# A nanobody against the TF-B3 domain protein of Dovyalis caffra: the interface, residue by residue

The target is a TF-B3 domain-containing protein from Dovyalis caffra.

Target sequence: MLVFSKELKDTDLRVRFSFPTSSLRHLDFGGNNFVDLYVKDSSDELRVIRCRKRDGEYDKPVLSKGWLQFVSDYNLRVADKVVLLREDDPHLGSQFRIEAKRKIILYGEETWGDVARDN

Starting nanobody, the binder, numbered sequentially along the chain: EVQLVESGGGQVETGGSLRLSCQASGSFSDDDSLAWFRQRPGKEREFVATIPGNGNGATYGSSVKGRFTISRDNAKSTVYLQMNSLKPEDTAVYYCYADVDDRQSWGQGTQVTVSS

The structures and the judgments of binding below both come from a structure prediction model; no assay has measured either.

## The CDR2 turn and the center of CDR1

The first variant changed Gly57 to Ser, in the binder's CDR2. It was expected to hurt binding, so the starting design remained the running best. Gly57 had made no steady contact with the target, and with Ser57 the model no longer placed the binder reliably. Since no contact was there to lose, the harm may lie in the loop itself: glycine allows backbone shapes that other residues resist.

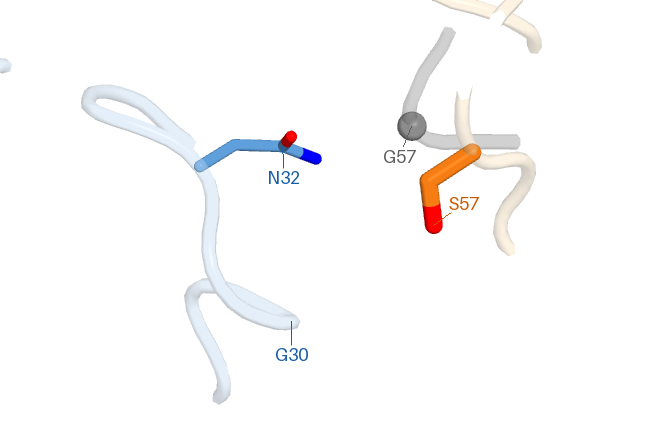
Close-up of Gly57 to Ser laid onto the earlier design's pose, with the old side chain in gray, the new one in orange and target residues Gly30 and Asn32 in blue. Here and below, any dashes link polar atoms that lie close in one sampled model; only those that persist from model to model count as bonds in the text.

The next variant changed Ser33 to Lys, in CDR1. The change was expected to hurt badly, and the running best stood. Ser33 had hydrogen-bonded to the target's Asp36 and Arg50 and rested against its Val48. With Lys33, no dependable pose emerged. A likely reason is size: lysine is far longer than the serine that fitted among these residues.

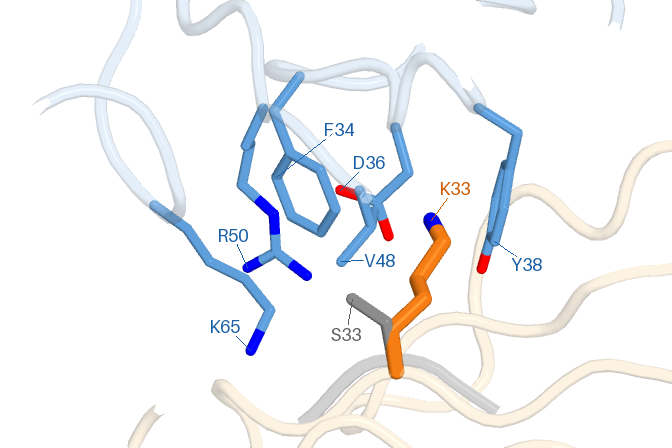
Close-up of Ser33 to Lys laid onto the earlier design's pose, with target residues Phe34, Asp36, Tyr38, Val48, Arg50 and Lys65.

Another variant made two changes together, Ser33 to Leu in CDR1 and Asn54 to Ser in CDR2. The pair was expected to hurt badly and was dropped. Ser33 held the polar contacts just described, while Asn54 only grazed the target's Phe34; afterward the binding pose was uncertain. Leucine is larger than serine and cannot hydrogen-bond through its side chain, which may have mattered, but the two changes were not separated.

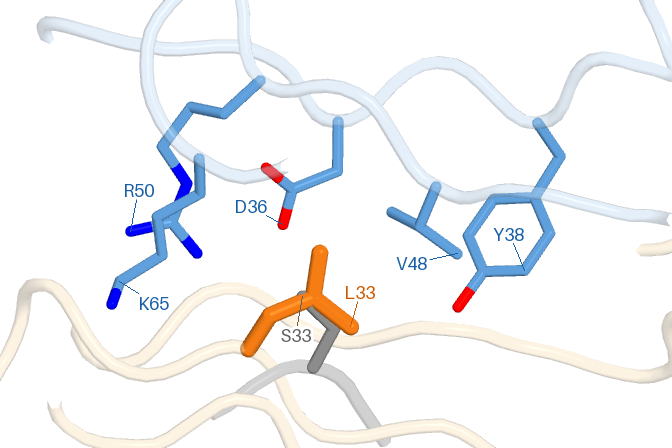
Close-up of Ser33 to Leu, with target residues Asp36, Tyr38, Val48, Arg50 and Lys65.

A gentler variant changed Ser33 to Thr, which keeps the hydroxyl and adds one methyl group. Even so, it was expected to hurt badly, and the running best was unchanged. The serine's bonds to Asp36 and Arg50 and its contact with Val48 gave way to a pose the model could not settle. Because the hydroxyl was still present, the added bulk is the likelier problem.

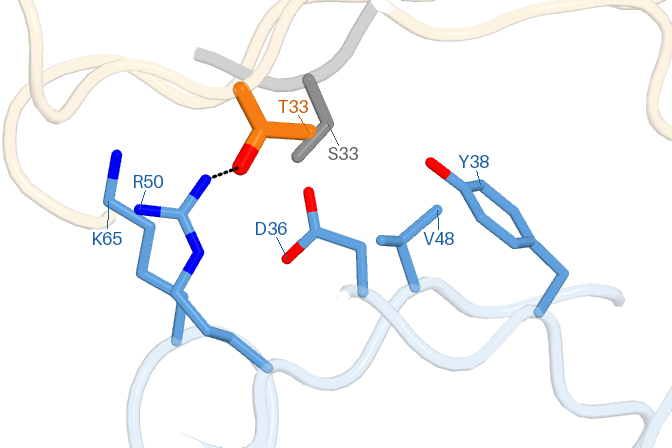
Close-up of Ser33 to Thr, with target residues Asp36, Tyr38, Val48, Arg50 and Lys65.

## CDR3 beside Tyr38 and Leu46

Here the variant changed Tyr97 to His, in the binder's CDR3. It was expected to help and became the running best. Tyr97 had lain against the target's Tyr38 and Leu46; His97 kept only the Leu46 contact. Elsewhere, the backbone of the binder's Asp32 gained a hydrogen bond to the target's Arg50, while Ser33 lost its contact with Val48. The smaller, more polar ring may suit this spot better, though the exchange of contacts does not settle the matter.

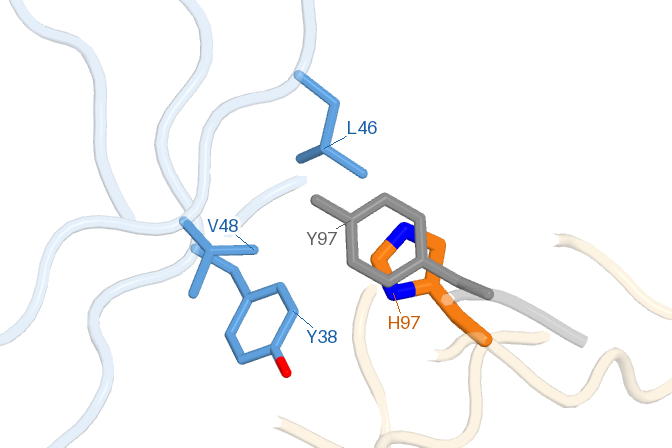
Close-up of Tyr97 to His, with target residues Tyr38, Leu46 and Val48.

## The CDR1 aspartates and the CDR2 turn

Asp32 to Tyr, in CDR1, was the next change. It was expected to hurt badly, leaving the running best in place. The backbone of Asp32 had hydrogen-bonded to the target's Arg50; with Tyr32, the model gave no trustworthy pose. The change removed a negative charge from a region near the basic residues Arg50 and Lys65, a plausible source of the harm.

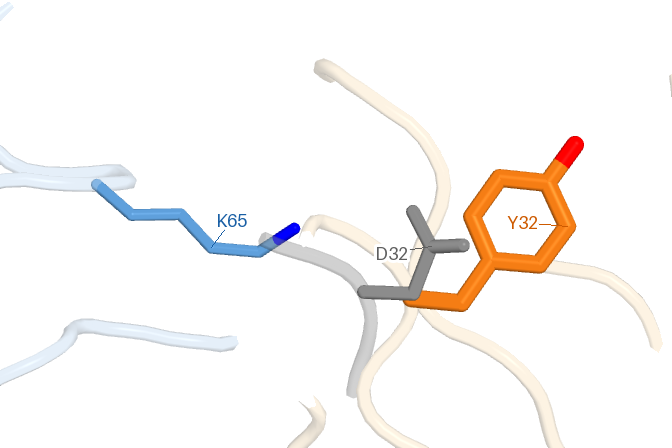
Close-up of Asp32 to Tyr laid onto the earlier design's pose, with target residue Lys65.

In CDR2, a variant changed Gly57 to Tyr. This was expected to hurt, and the running best was kept. Gly57 had only brushed the target's Phe29, Gly30 and Asn32, whereas Tyr57 hydrogen-bonded to Asp28 and lay against Asp28 and Gly30. More contact did not bring better predicted binding. As with serine here, the loss of glycine's flexibility may have outweighed anything the side chain added.

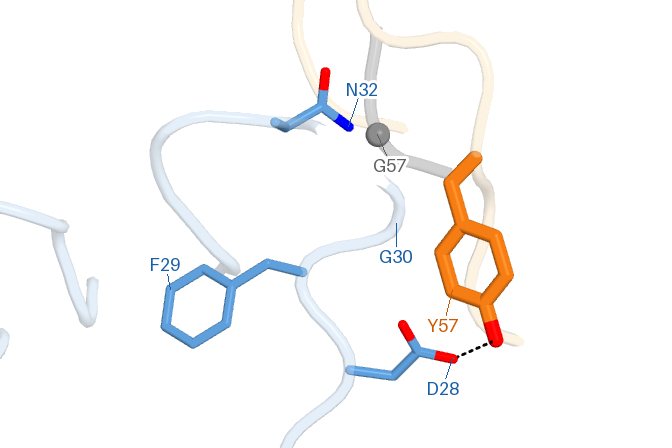
Close-up of Gly57 to Tyr, with target residues Asp28, Phe29, Gly30 and Asn32.

Asp30 to Ser, in CDR1, came next. It was expected to make almost no difference, so it was not carried forward. Asp30 had used its backbone to hydrogen-bond to the target's Arg50; Ser30 merely grazed Phe34. Asp32 also lost its backbone bond to Arg50, but Ser33 gained a hydrogen bond to the target's Lys65, and Pro52 settled against Asn32. These gains and losses may roughly have canceled.

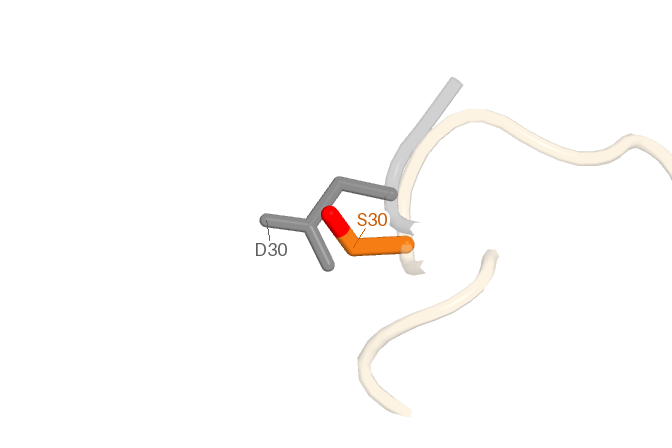
Close-up of Asp30 to Ser, where no target residue is close enough to be drawn.

At the same position, another variant changed Asp30 to Asn. It was expected to hurt badly, and the running best again stood. The backbone bond from Asp30 to Arg50 was the contact at stake, and with Asn30 the pose could not be trusted. Loss of charge is not a sufficient explanation, because uncharged serine was tolerated here. The contacts leave this result unexplained.

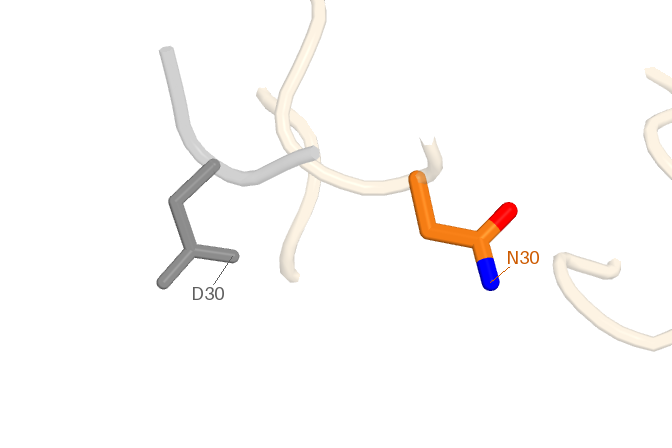
Close-up of Asp30 to Asn laid onto the earlier design's pose, where no target residue is close enough to be drawn.

## CDR2 beside Phe34 and Tyr38, with the end of CDR3

Two changes were then made together: Pro52 to Gly in CDR2 and Asp102 to Gly in CDR3. The pair was expected to help and became the running best. Pro52 had packed against the target's Phe34, which Gly52 scarcely reached. Asp102 had only skimmed Lys65, and Gly102 made no steady contact. Ser33, meanwhile, gained a hydrogen bond to Lys65. Extra flexibility may have let the binder settle, but the contacts do not prove it, and neither change can be credited alone.

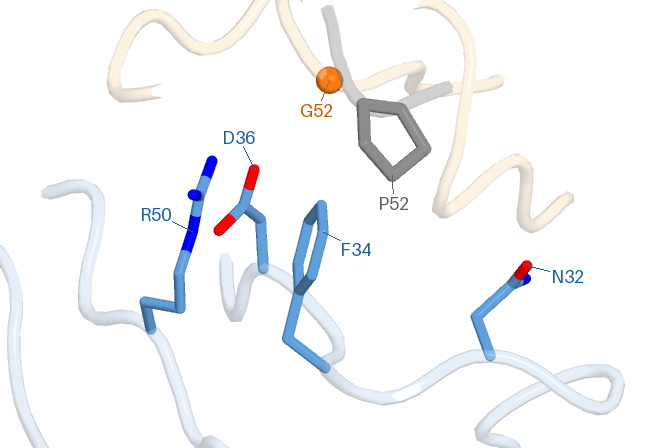
Close-up of Pro52 to Gly, with target residues Asn32, Phe34, Asp36 and Arg50.

Thr50 to His, also in CDR2, followed. The change was expected to hurt badly, so the running best held. Thr50 had both hydrogen-bonded to the target's Tyr38 and packed against it. His50 still packed on Tyr38, and on Asp36 as well, but the hydrogen bond was gone. Its loss is a plausible reason for the harm, one that the wider packing did not offset.

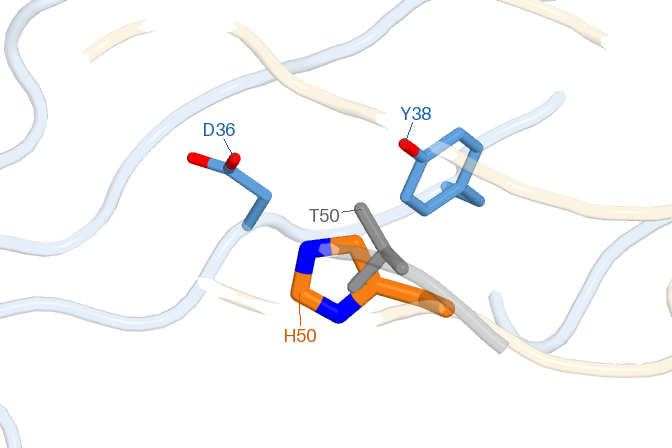
Close-up of Thr50 to His, with target residues Asp36 and Tyr38.

## CDR1 and the outer side of CDR2

Back in CDR1, a variant changed Asp31 to Tyr. It was expected to hurt badly and was set aside. The backbone of Asp31 had hydrogen-bonded to the target's Lys65, and with Tyr31 no pose could be relied on. Replacing an acid beside a basic lysine with a large neutral ring probably cost favorable charge.

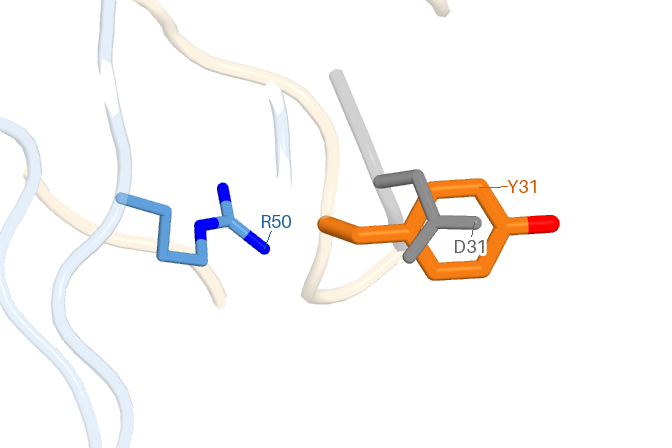
Close-up of Asp31 to Tyr, with target residue Arg50.

Next, Asp30 was changed to Tyr. This was expected to leave binding about where it was, and the running best did not change. Asp30 no longer made steady contact in that design. The side chain of Tyr30 hydrogen-bonded to the backbone of the target's Asn33 and packed on Phe34, while the backbones of the binder's Gly53 and Asn54 each bonded to Asn32. Why these additions brought no predicted gain is not clear from the contacts.

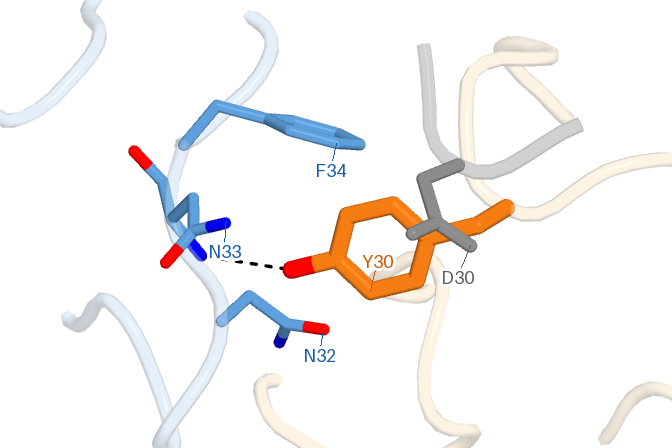
Close-up of Asp30 to Tyr, the old binder laid onto the new pose, with target residues Asn32, Asn33 and Phe34.

Ser33 to Gln was the following variant. It was expected to hurt badly, and the running best was retained. By this stage Ser33 hydrogen-bonded to the target's Asp36, Arg50 and Lys65; with Gln33 the pose became unreliable. Glutamine can also hydrogen-bond, so its greater length is the more likely obstacle.

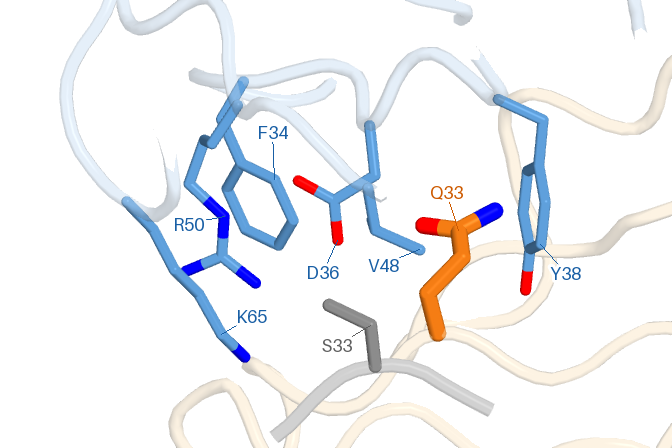
Close-up of Ser33 to Gln, with target residues Phe34, Asp36, Tyr38, Val48, Arg50 and Lys65.

In CDR2, a variant changed Asn56 to Ile. It was expected to be neutral and was not adopted. Asn56 had just touched the target's Asn32; Ile56 packed against that residue and hydrogen-bonded to it through its backbone. A greasy side chain beside a polar asparagine may add little, which would fit the flat result.

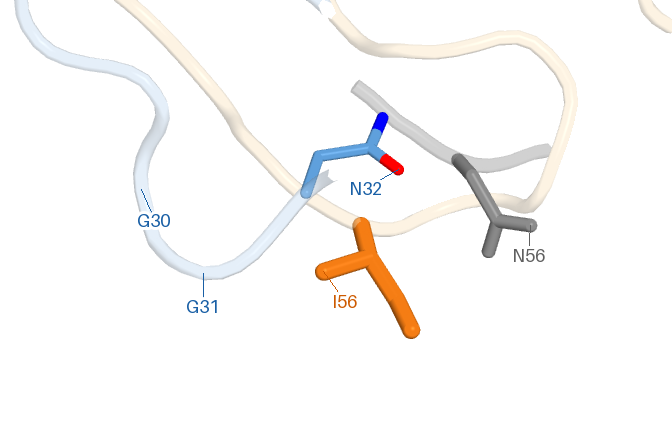
Close-up of Asn56 to Ile, with target residues Gly30, Gly31 and Asn32.

Ser33 to Asn was then tried. It was expected to hurt badly, and the running best stayed. The serine's bonds to Asp36, Arg50 and Lys65 were again at stake, and again the model found no firm pose. Asparagine is polar but bulkier than serine, consistent with a site that has little spare room.

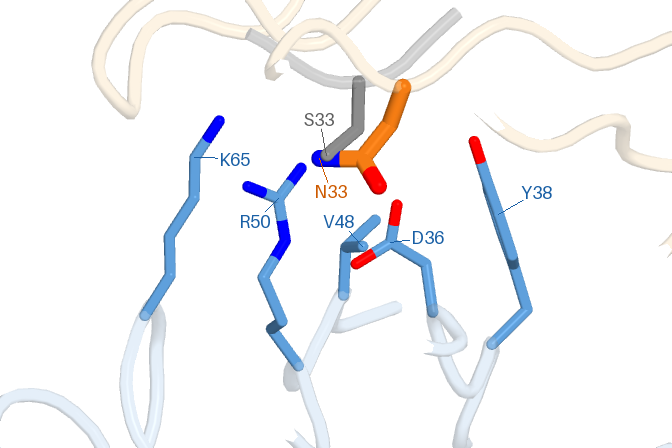
Close-up of Ser33 to Asn, with target residues Asp36, Tyr38, Val48, Arg50 and Lys65.

The next variant changed Thr59 to Asn, in CDR2. It was expected to help and became the running best. Thr59 had only skimmed the target's Asp28 and Val35. The side chain of Asn59 hydrogen-bonded to the backbone of Asp28 and packed on Val35, and the backbone of Gly57 gained a bond to Asn32. Asparagine's longer polar side chain probably made the new bond possible.

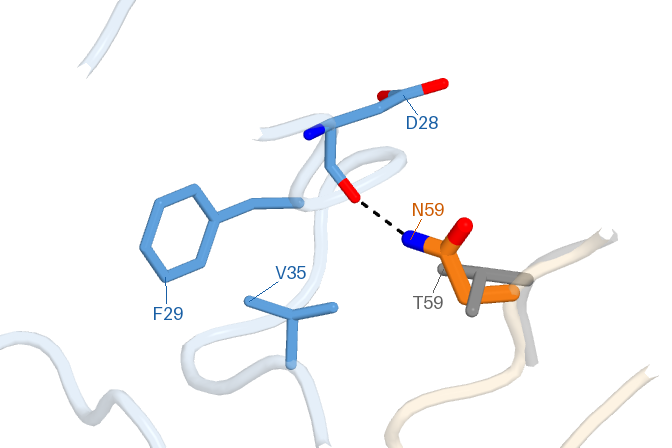
Close-up of Thr59 to Asn, with target residues Asp28, Phe29 and Val35.

That variant was the best design overall, and it was expected to bind far better than the start. It carried Tyr97 to His, Pro52 to Gly, Asp102 to Gly and Thr59 to Asn.

Best design: EVQLVESGGGQVETGGSLRLSCQASGSFSDDDSLAWFRQRPGKEREFVATIGGNGNGANYGSSVKGRFTISRDNAKSTVYLQMNSLKPEDTAVYYCHADVDGRQSWGQGTQVTVSS

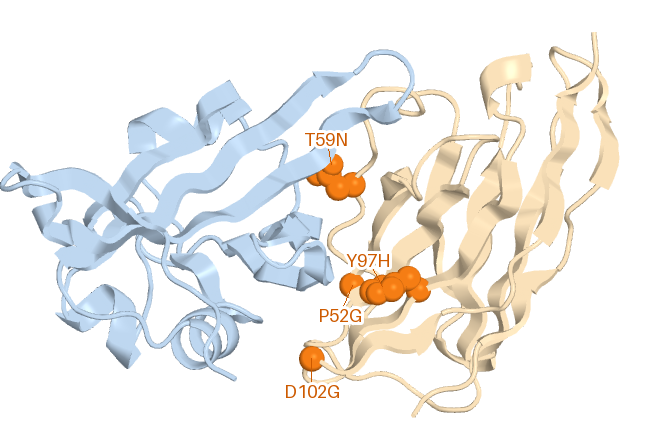
The whole final complex, with the target in pale blue, the binder in pale orange and the side chains that differ from the start as orange spheres.

## What this target wants from a binder

The predictions favor a small serine at binder position 33, facing the target's Asp36 and Lys65. Every replacement tried was larger and was expected to hurt badly, though leucine was tested only alongside another change. They also favor aspartate at 31 and 32, near the target's basic Lys65 and Arg50; tyrosine was the only alternative tried at either. Position 30 was less predictable: serine and tyrosine were tolerated, asparagine was not.

In CDR2, threonine at 50 suited Tyr38, glycine at 57 was preferred to serine or tyrosine, and asparagine at 59 reached the backbone of Asp28. Position 56 accepted asparagine or isoleucine equally. Glycines at 52 and 102 were favored only as a pair. In CDR3, histidine at 97 was preferred to tyrosine beside Leu46.

Some contacts were never tested by a change. Asp99 formed a salt bridge with the target's Lys65, and Phe37, Phe47 and Trp106 covered Tyr38 and Leu46, so keeping an acid and aromatic rings there is a sensible inference. What to avoid is bulk at 33, loss of the acids at 31 and 32, and any side chain at 57. Added contacts alone are a poor guide, as tyrosine at 57 and histidine at 50 showed.